Fitting a nanobody to a PNKP phosphatase domain-containing protein

How can a few loops grip a surface that mixes greasy side chains, charges and exposed backbone? That is the problem posed by this site on a polynucleotide kinase (PNKP) phosphatase domain-containing protein. Nonpolar groups need a close fit, while polar groups need partners to replace the water they lose. All structures and outcomes here are computed predictions, not measurements.

The target sequence: MNVNELPEAELFDMDGTLCDVRGIRHYVTPPMRDFHAFHMASAFCPPHPEVVERVHEARAKGRKAIIVTARMARYRTVTRKWLEGCEIPFDGIWMRANDDLRKDYVVKKEILTRIRLQYRVVKAHDDNPAVIRLWQEEGIETEIVPGWDDQFTGLPLPGSPEDLARKGL

The starting nanobody, numbered sequentially rather than by an antibody scheme: QVQLVESGGGLVQSGDSLRLSCTASGRTKSIFIMGWYRQAPGKRRELVADIFVDDTTNYADSVKGRFTISRDNTKDTVYLQMNSLKPEDTAVYYCNARVVASREQYWGKGTQVTVSS

Structure prediction before any mutation:
């Protein structure tokens, strides 16, 4: 198969990229650490308008807009409803498996491998420094969405093995 | 821009059943939660039951086992089946909707439920 003949795609992260979760960080800071509440509350968070504009621009270039998120698959309905309700078009949603507690970087690397069977990935949009490094190491042009450092003050990432093992999500 | 219209209220006797309906119109694709609140005279409005887009439901302790919330996805309609009604259930019942990407709530005008002894 000639990879240059695959449809082009751009990757878009959810939390901190498309979805502005700055207003709900308190759900995952001590003492609350309620990650289910965080993900359900994300339905009420506004989109980042600049990132939404990037989705429309990608699709206007004939590229697929693929959502790649570390949210567990049990939150697929929440995620899809939010995208649809915000009128954000997408061509696919790839998520962390429910029992997969590995770091976001590891999960997204495996997702990328599967996406590349069908698409030529030409750009990614993300805010997580470790995931940004992944995209760059994979030779993917990466647009960094700001705000990570202002919202993340040393807490375990939602859904991490460290976090879930301690609190029963 | 969501409008909510309730129906099904009325006067019944203790032990009777009623079924409330709420139909949403407008930008209904953005609705994430629909539910029922009630307000008795001199009291604050309280949650009775709600249903999420993934069909997860929640109930107030005072109505568990007696009331059931359900949804007809083809009509953007939610129902509240109220069984074994008590005088304490007397209130105005309001339909509520919450939409994605907003903290605003949408309310119906309410429907009176009166349960006599």
């Amino acid at each position: 198969m000639n990879v240059n003949e695959l449809p082009e795609a751009e990757l878009f992260d959810m939390d901190g990229t498309l979805c502005d979760v700055r207003g709900i960080r308190h759900y995952v800071t001590p003492p609350m650490r309620d990650f289910h509440a965080f993900h359900m509350a994300s339905a009420f968070c506004p989109p980042h308008p600049e990132v939404v504009e990037r989705v429309h621009e990608a699709r206007a270039k004939g590229r697929k807009a693929i959502i790649v998120t570390a949210r567990m698959a049990r939150y697929r309905t929440v995620t899809r409803k939010w995208l649809e309700g915000c009128e954000i078009p997408f061509d696919g949603i790839w998520m962390r498996a429910n029992d997969d507690l590995r770091k976001d970087y590891v999960v997204k690397k495996e997702i990328l491998t599967r996406i590349r069977l069908q698409y030529r990935v030409v750009k990614a949009h993300d805010d997580n420094p470790a995931v940004i490094r992944l995209w760059q190491e994979e030779g993917i042009e990466t647009e960094i969405v700001p705000g990570w450092d202002d919202q993340f003050t040393g807490l375990p990432l939602p859904g991490s093995p460290e976090d879930l093992a301690r609190k029963g999500l | 821009q969501v409008q909510l219209v309730e129906s099904g209220g009325g006067l019944v006797q203790s032990g009777d059943s009623l079924r409330l309906s709420c139909t949403a119109s407008g930008r209904t694709k953005s609705i994430f939660i629909m539910g029922w609140y009630r307000q008795a005279p001199g009291k604050r409005r309280e949650l009775v039951a709600d249903i999420f887009v993934d069909d997860t439901t929640n109930y107030a302790d005072s109505v568990k086992g007696r009331f059931t919330i359900s949804r007809d996805n083809t009509k953007d309609t939610v129902y509240l089946q109220m069984n074994s009604l008590k005088p304490e259930d007397t209130a105005v019942y309001y339909c509520n909707a919450r939409v994605v990407a907003s903290r605003e709530q949408y309310w119906g005008k309410g429907t009176q439920v009166t349960v006599s002894s």

In CDR1, the binder's Arg27 forms a salt bridge with target Glu87, and Phe32 lies against target Met40, Ala43, Phe44 and Val78. In CDR2, Val53 and Asp54 rest on target Thr77. In CDR3, Val100 meets target Lys81, Trp82 and Gly85, while Ala101 and Ser102 pair their backbones with those of target Ala43 and Phe44. Each mutant is compared with the working design, the best so far.

How does K29F rate as a change to predicted binding? Very harmful, most likely. The binder's Lys29 in CDR1 makes a backbone hydrogen bond to target Lys81, and with phenylalanine no reliable complex emerges. Phenylalanine has the same backbone, so the trouble may be a rigid ring replacing a flexible, polar chain.

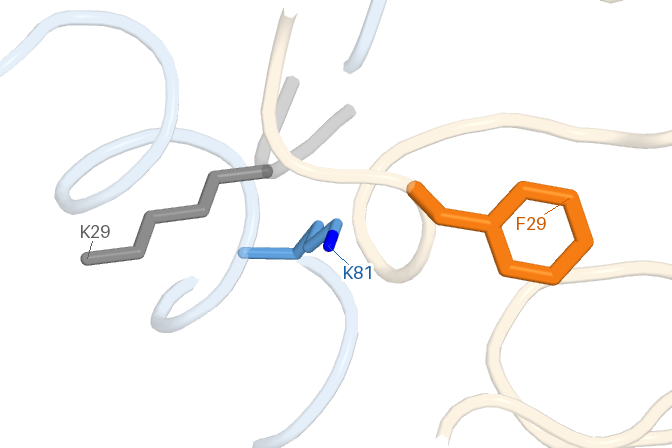
K29F overlaid on the earlier pose near target Lys81, with the old side chain gray, the new one orange and the target blue. Each close-up shows one of several predicted models, with close polar atoms joined by dashes; the text goes by what most predictions agree on, which may be fewer bonds.

Is S30G + V53L + D54G + A101V bad news for predicted binding? Yes, very bad, with no dependable pose. Ser30 only grazes the target, but the other mutations alter both CDR2 contacts with target Thr77 and enlarge the residue bonded to target Ala43. Added glycines may also loosen the loops. No single mutation can be blamed.

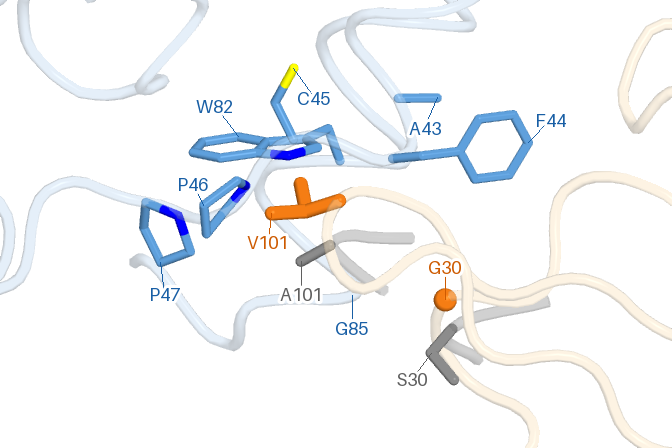
A101V and S30G overlaid on the earlier pose near target Ala43, Phe44, Trp82 and Gly85.

Is V53L + V99L + V100I + Q105N expected to enhance binding? No, predicted binding drops sharply, and the binder cannot be placed with confidence. Val99 and Gln105 have little or no contact, whereas Val53 and Val100 both lean on target Lys81. Even one extra carbon apiece may crowd that helix, though the effects cannot be separated.

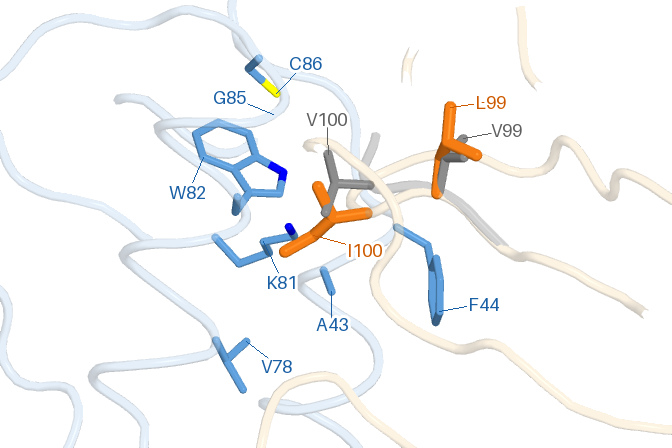
V100I and V99L overlaid on the earlier pose near target Phe44, Lys81, Trp82 and Gly85.

How would F52V change the modelled interaction? It would strengthen it. The binder's Phe52 in CDR2 presses against target Met40, which valine only brushes in this model. Less contact does not explain a gain, but removing the ring may let the neighbouring loops settle. F52V enters the working design.

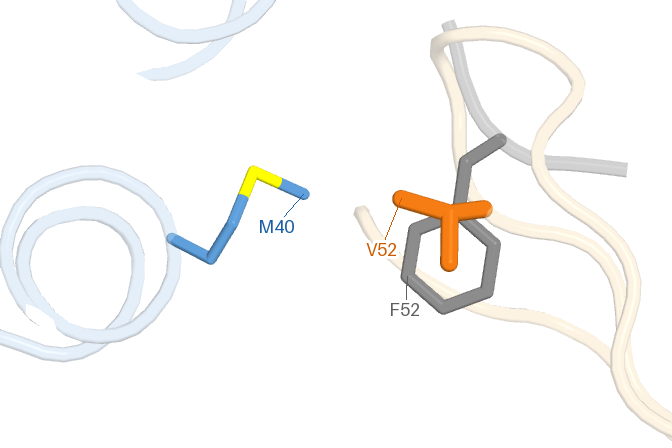
F52V beside target Met40.

Does I33S make the binder stickier in the prediction? Yes, stickier. Ile33 in CDR1 lies against target Phe44, while the small, polar serine makes no lasting contact. The contacts again leave the gain unexplained, although they suggest that Phe44 does not need this particular partner. I33S is kept.

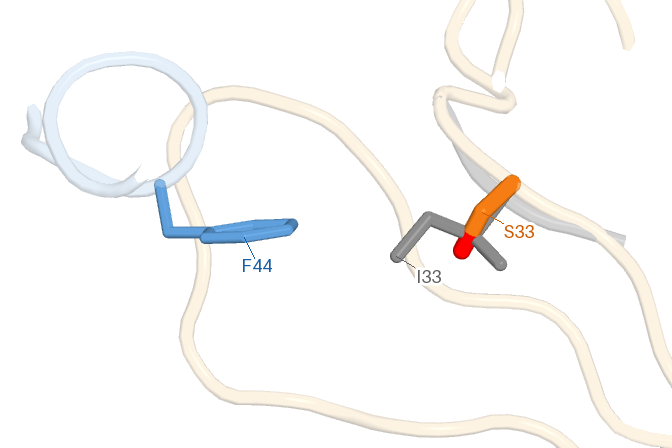
I33S beside target Phe44.

Is K29Q + V99I + R103L + Q105S predicted to bind worse? No, better. Gln29 retains the backbone bond to target Lys81, Ile99 still just grazes target Phe44, and Ser105, like Gln105, makes no steady contact.

The visible change is at CDR3 position 103. Arginine has no stable partner there, but leucine nestles against target Leu155 and makes a backbone hydrogen bond to target Lys167. The binder's framework Tyr37 also gains contact with target Gly159 and Leu164, hydrogen bonding to the Gly159 backbone. Leucine plausibly suits this nonpolar patch better than a charge does, but the credit belongs to the set, and all four mutations are carried forward.

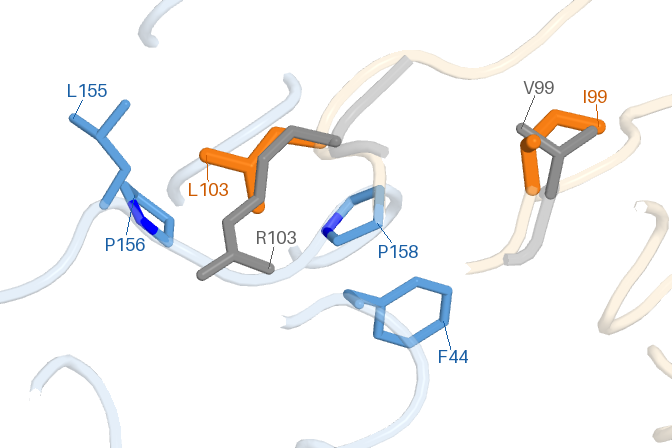
R103L and V99I near target Phe44, Leu155, Pro156 and Pro158, with the old binder overlaid on the new pose.

How does S102M rate for predicted binding? Very harmful, most likely. Ser102 pairs its backbone with that of target Phe44, whereas methionine hardly reaches that residue. The binder's Arg98 also loses its packing against target Pro158, although Phe32 regains a contact with target Met40. The longer side chain probably pushes CDR3 out of position.

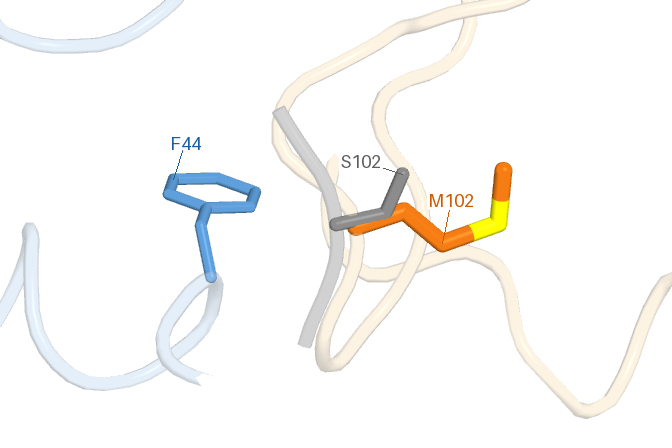
S102M beside target Phe44.

Might I31F be bad news for predicted binding? Yes, it is. Old and new side chains at this CDR1 position both merely skim target Lys81. Elsewhere, Phe32 picks up target Met40, but the salt bridge from Arg27 to target Glu87 disappears. The ring may reshape the loop that presents Arg27.

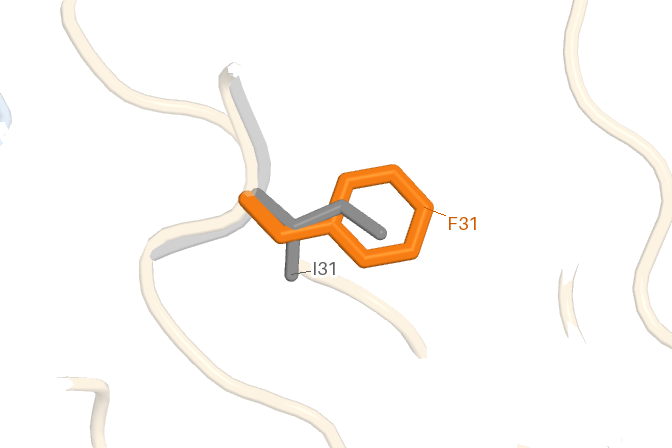
I31F, with no target residue near enough to draw.

Does I31V enhance binding in the model? No, predicted binding is essentially unaltered. Valine skims target Lys81 just as isoleucine does, and the other contacts hold. Both are branched and nonpolar, so they probably support the loop alike. The working design keeps Ile31.

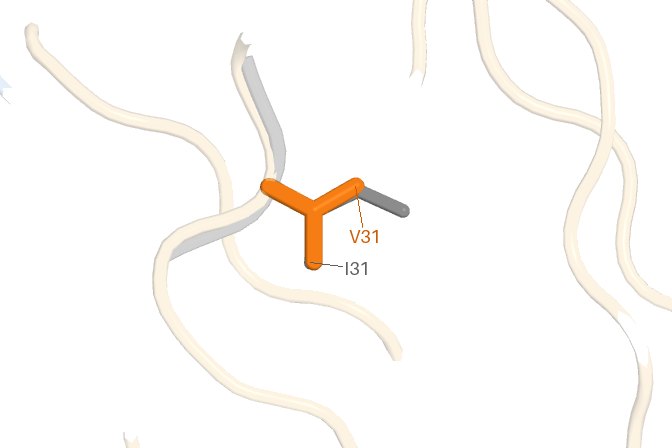
I31V, with no target residue within drawing range.

How would R98Q change the predicted interaction? It likely would not change it. Glutamine, like arginine, lies against target Phe44 and Pro158 and hydrogen bonds to the Pro158 backbone. This CDR3 position seems to work with either hydrogen bond donor, charged or not. Arg98 stays.

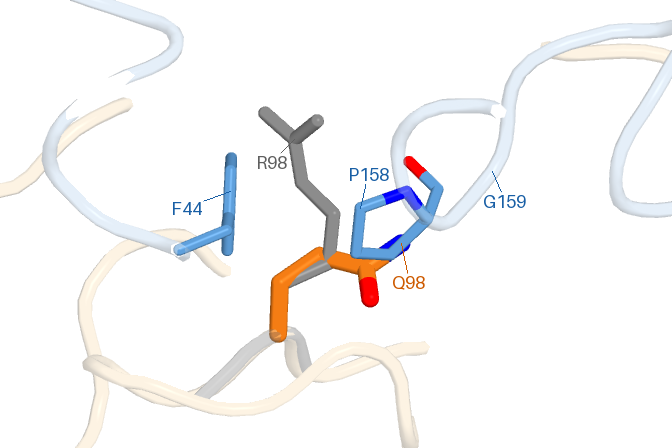
R98Q among target Phe44, Pro158 and Gly159.

Is A101L expected to make the binder stickier? No, far less sticky in the prediction, with no trustworthy pose. Ala101 brings its backbone close enough to bond with that of target Ala43, probably leaving little room for more than a methyl group. The earlier mutant containing A101V fits this reading.

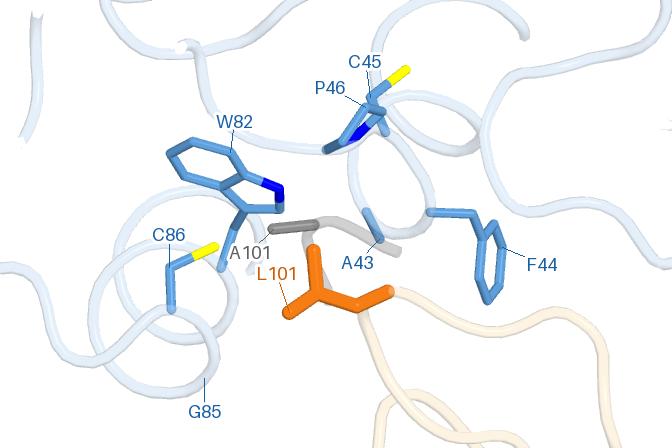
A101L near target Ala43, Phe44, Trp82 and Cys86.

Is the I31W mutant predicted to bind worse? Yes, worse. Tryptophan touches target Lys81 as lightly as isoleucine does, and Arg27 loses its salt bridge to target Glu87. Both aromatic rings break this bridge while valine spares it, which suggests that bulk here disturbs CDR1.

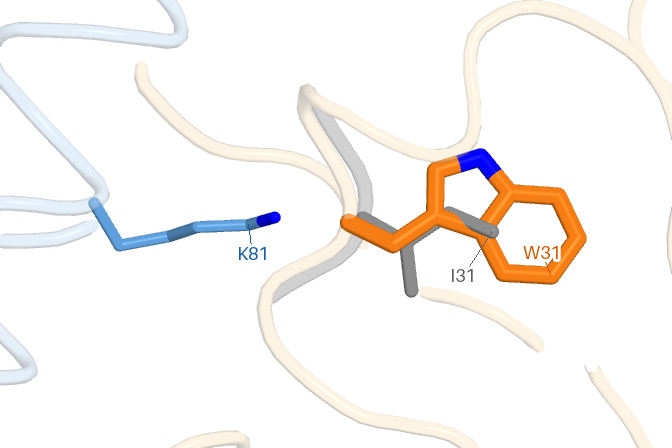
I31W beside target Lys81.

How should F32L + V52F + D54E + V100Y be rated for predicted binding? Very harmful, most likely, and no convincing complex forms. The mutant removes the ring lying on target Ala43, Phe44 and Val78, restores the less favored Phe52, lengthens the acid beside target Thr77, and puts a large ring where Val100 meets target Trp82. Any of these could contribute.

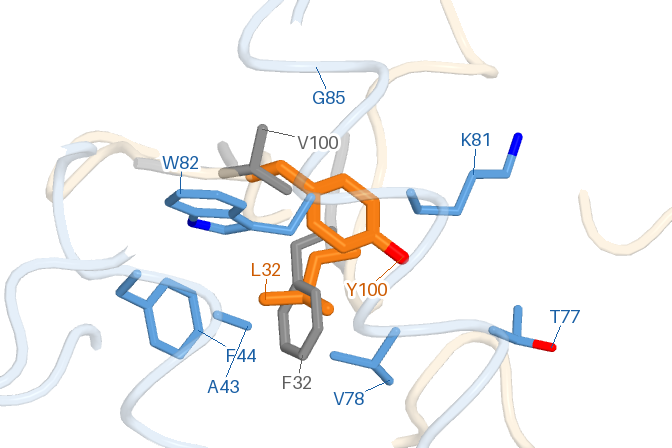
V100Y and F32L near target Phe44, Val78, Lys81 and Trp82.

Would I31H + V53E + D54N + L103F be bad news for predicted binding? Yes, very bad, with the pose left uncertain. A charge replaces the valine resting on target Thr77 and Lys81, while the neighbouring Asp54 loses its charge. Rings arrive at position 31 and in place of the leucine against target Leu155. The cause cannot be narrowed to one mutation.

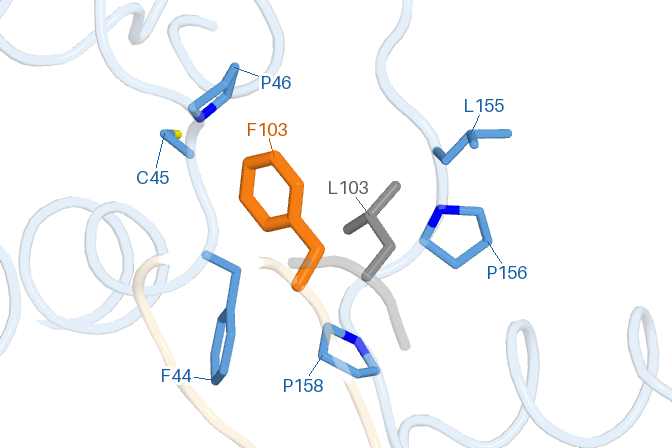
L103F overlaid on the earlier pose near target Phe44, Leu155 and Pro158.

Does F32V enhance predicted binding? No, it reduces it. Phe32 spans target Ala43, Phe44 and Val78. Valine keeps the first two but falls short of Val78, and the bridge between Arg27 and target Glu87 is lost. The ring appears to connect two target helices while steadying CDR1.

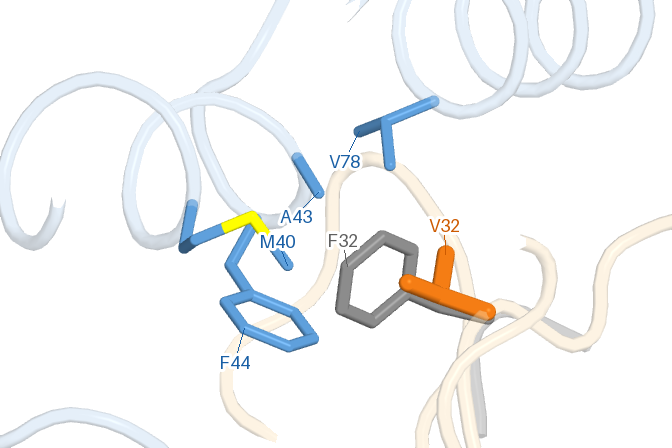
F32V among target Met40, Ala43, Phe44 and Val78.

How would V100W change the modelled interaction? It would weaken it greatly. Tryptophan keeps target Lys81 and Trp82 and adds Ala43 and Val78, but gives up Gly85. Although the binder's Ala101 now meets Trp82, Gln29 loses its bond to Lys81, Phe32 leaves Val78, and Val53 leaves target Thr77. The large ring seems to wedge the other loops away.

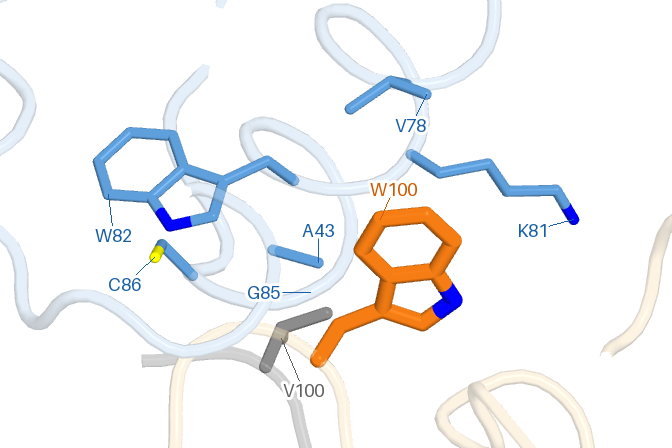
V100W among target Ala43, Val78, Lys81 and Trp82.

Does V100S make for a stickier binder in the model? No, a much less sticky one. Serine only brushes target Ala43, Lys81, Trp82 and Gly85, and a new contact between the binder's Ala101 and Trp82 does not compensate. With tryptophan apparently too large and serine too small and polar, this spot seems to need a compact hydrophobic group.

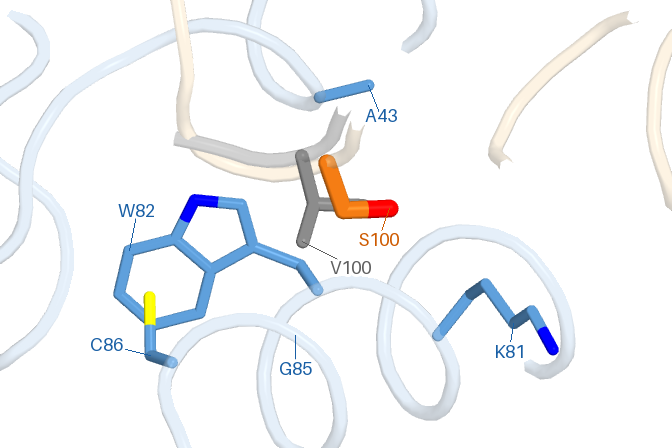
V100S among target Ala43, Lys81, Trp82 and Gly85.

Is Q29Y + F32W + V52W + V53E predicted to bind worse? Yes, far worse, without a credible pose. Larger aromatics replace the residues meeting target Lys81, Phe44 and Met40, and a charge replaces Val53 beside target Thr77. The rings at positions 29 and 52 echo earlier unfavorable choices, but no mutation is isolated here.

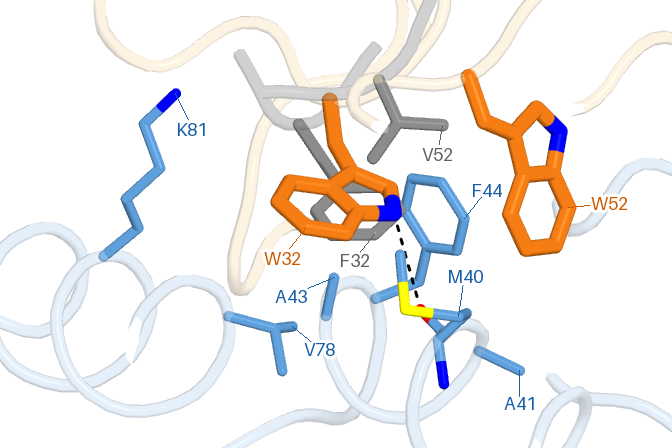
F32W and V52W near target Met40, Ala43, Phe44 and Val78.

The best design overall carries K29Q + I33S + F52V + V99I + R103L + Q105S. It is predicted to bind far better than the starting nanobody, and its interface is modelled with confidence.

Its sequence: QVQLVESGGGLVQSGDSLRLSCTASGRTQSIFSMGWYRQAPGKRRELVADIVVDDTTNYADSVKGRFTISRDNTKDTVYLQMNSLKPEDTAVYYCNARIVASLESYWGKGTQVTVSS

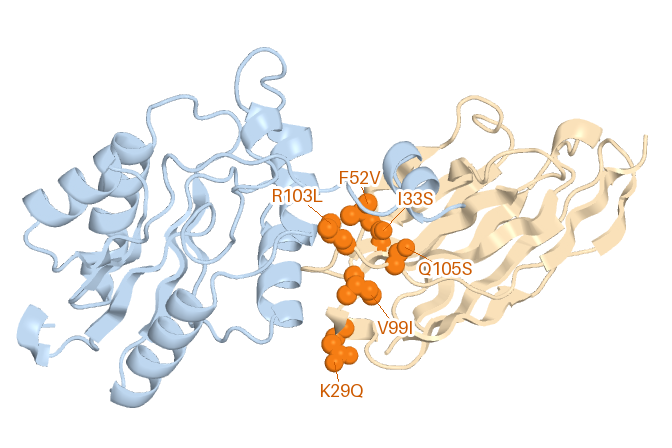
The final complex, with the target pale blue, the binder pale orange and side chains that differ from the start as orange spheres.

What does this target want from a binder? At the centre, the predictions favor a compact hydrophobic Val100 against target Lys81, Trp82 and Gly85, followed by small residues at 101 and 102 whose backbones pair with target Ala43 and Phe44. They favor the Phe32 ring reaching target Val78, and a CDR1 that keeps Arg27 bridged to target Glu87. Smaller side chains do better at 33 and 52, with Val52 resting on target Met40 in the final model. Val53 and Asp54 cover target Thr77, though neither is tested alone.

The favored interface also extends toward the target's C-terminal end. Leu103 meets target Leu155, and arginine or glutamine at 98 bonds to the backbone of target Pro158. The binder's framework Tyr37, Arg45 and Trp107 together cover target Gly159, Leu164 and Leu169.

The predictions disfavor aromatic rings at binder positions 29 and 31, bulk at 100 through 102, serine at 100, and trimming Phe32 to valine. On this surface, a close fit appears to matter more than a larger side chain.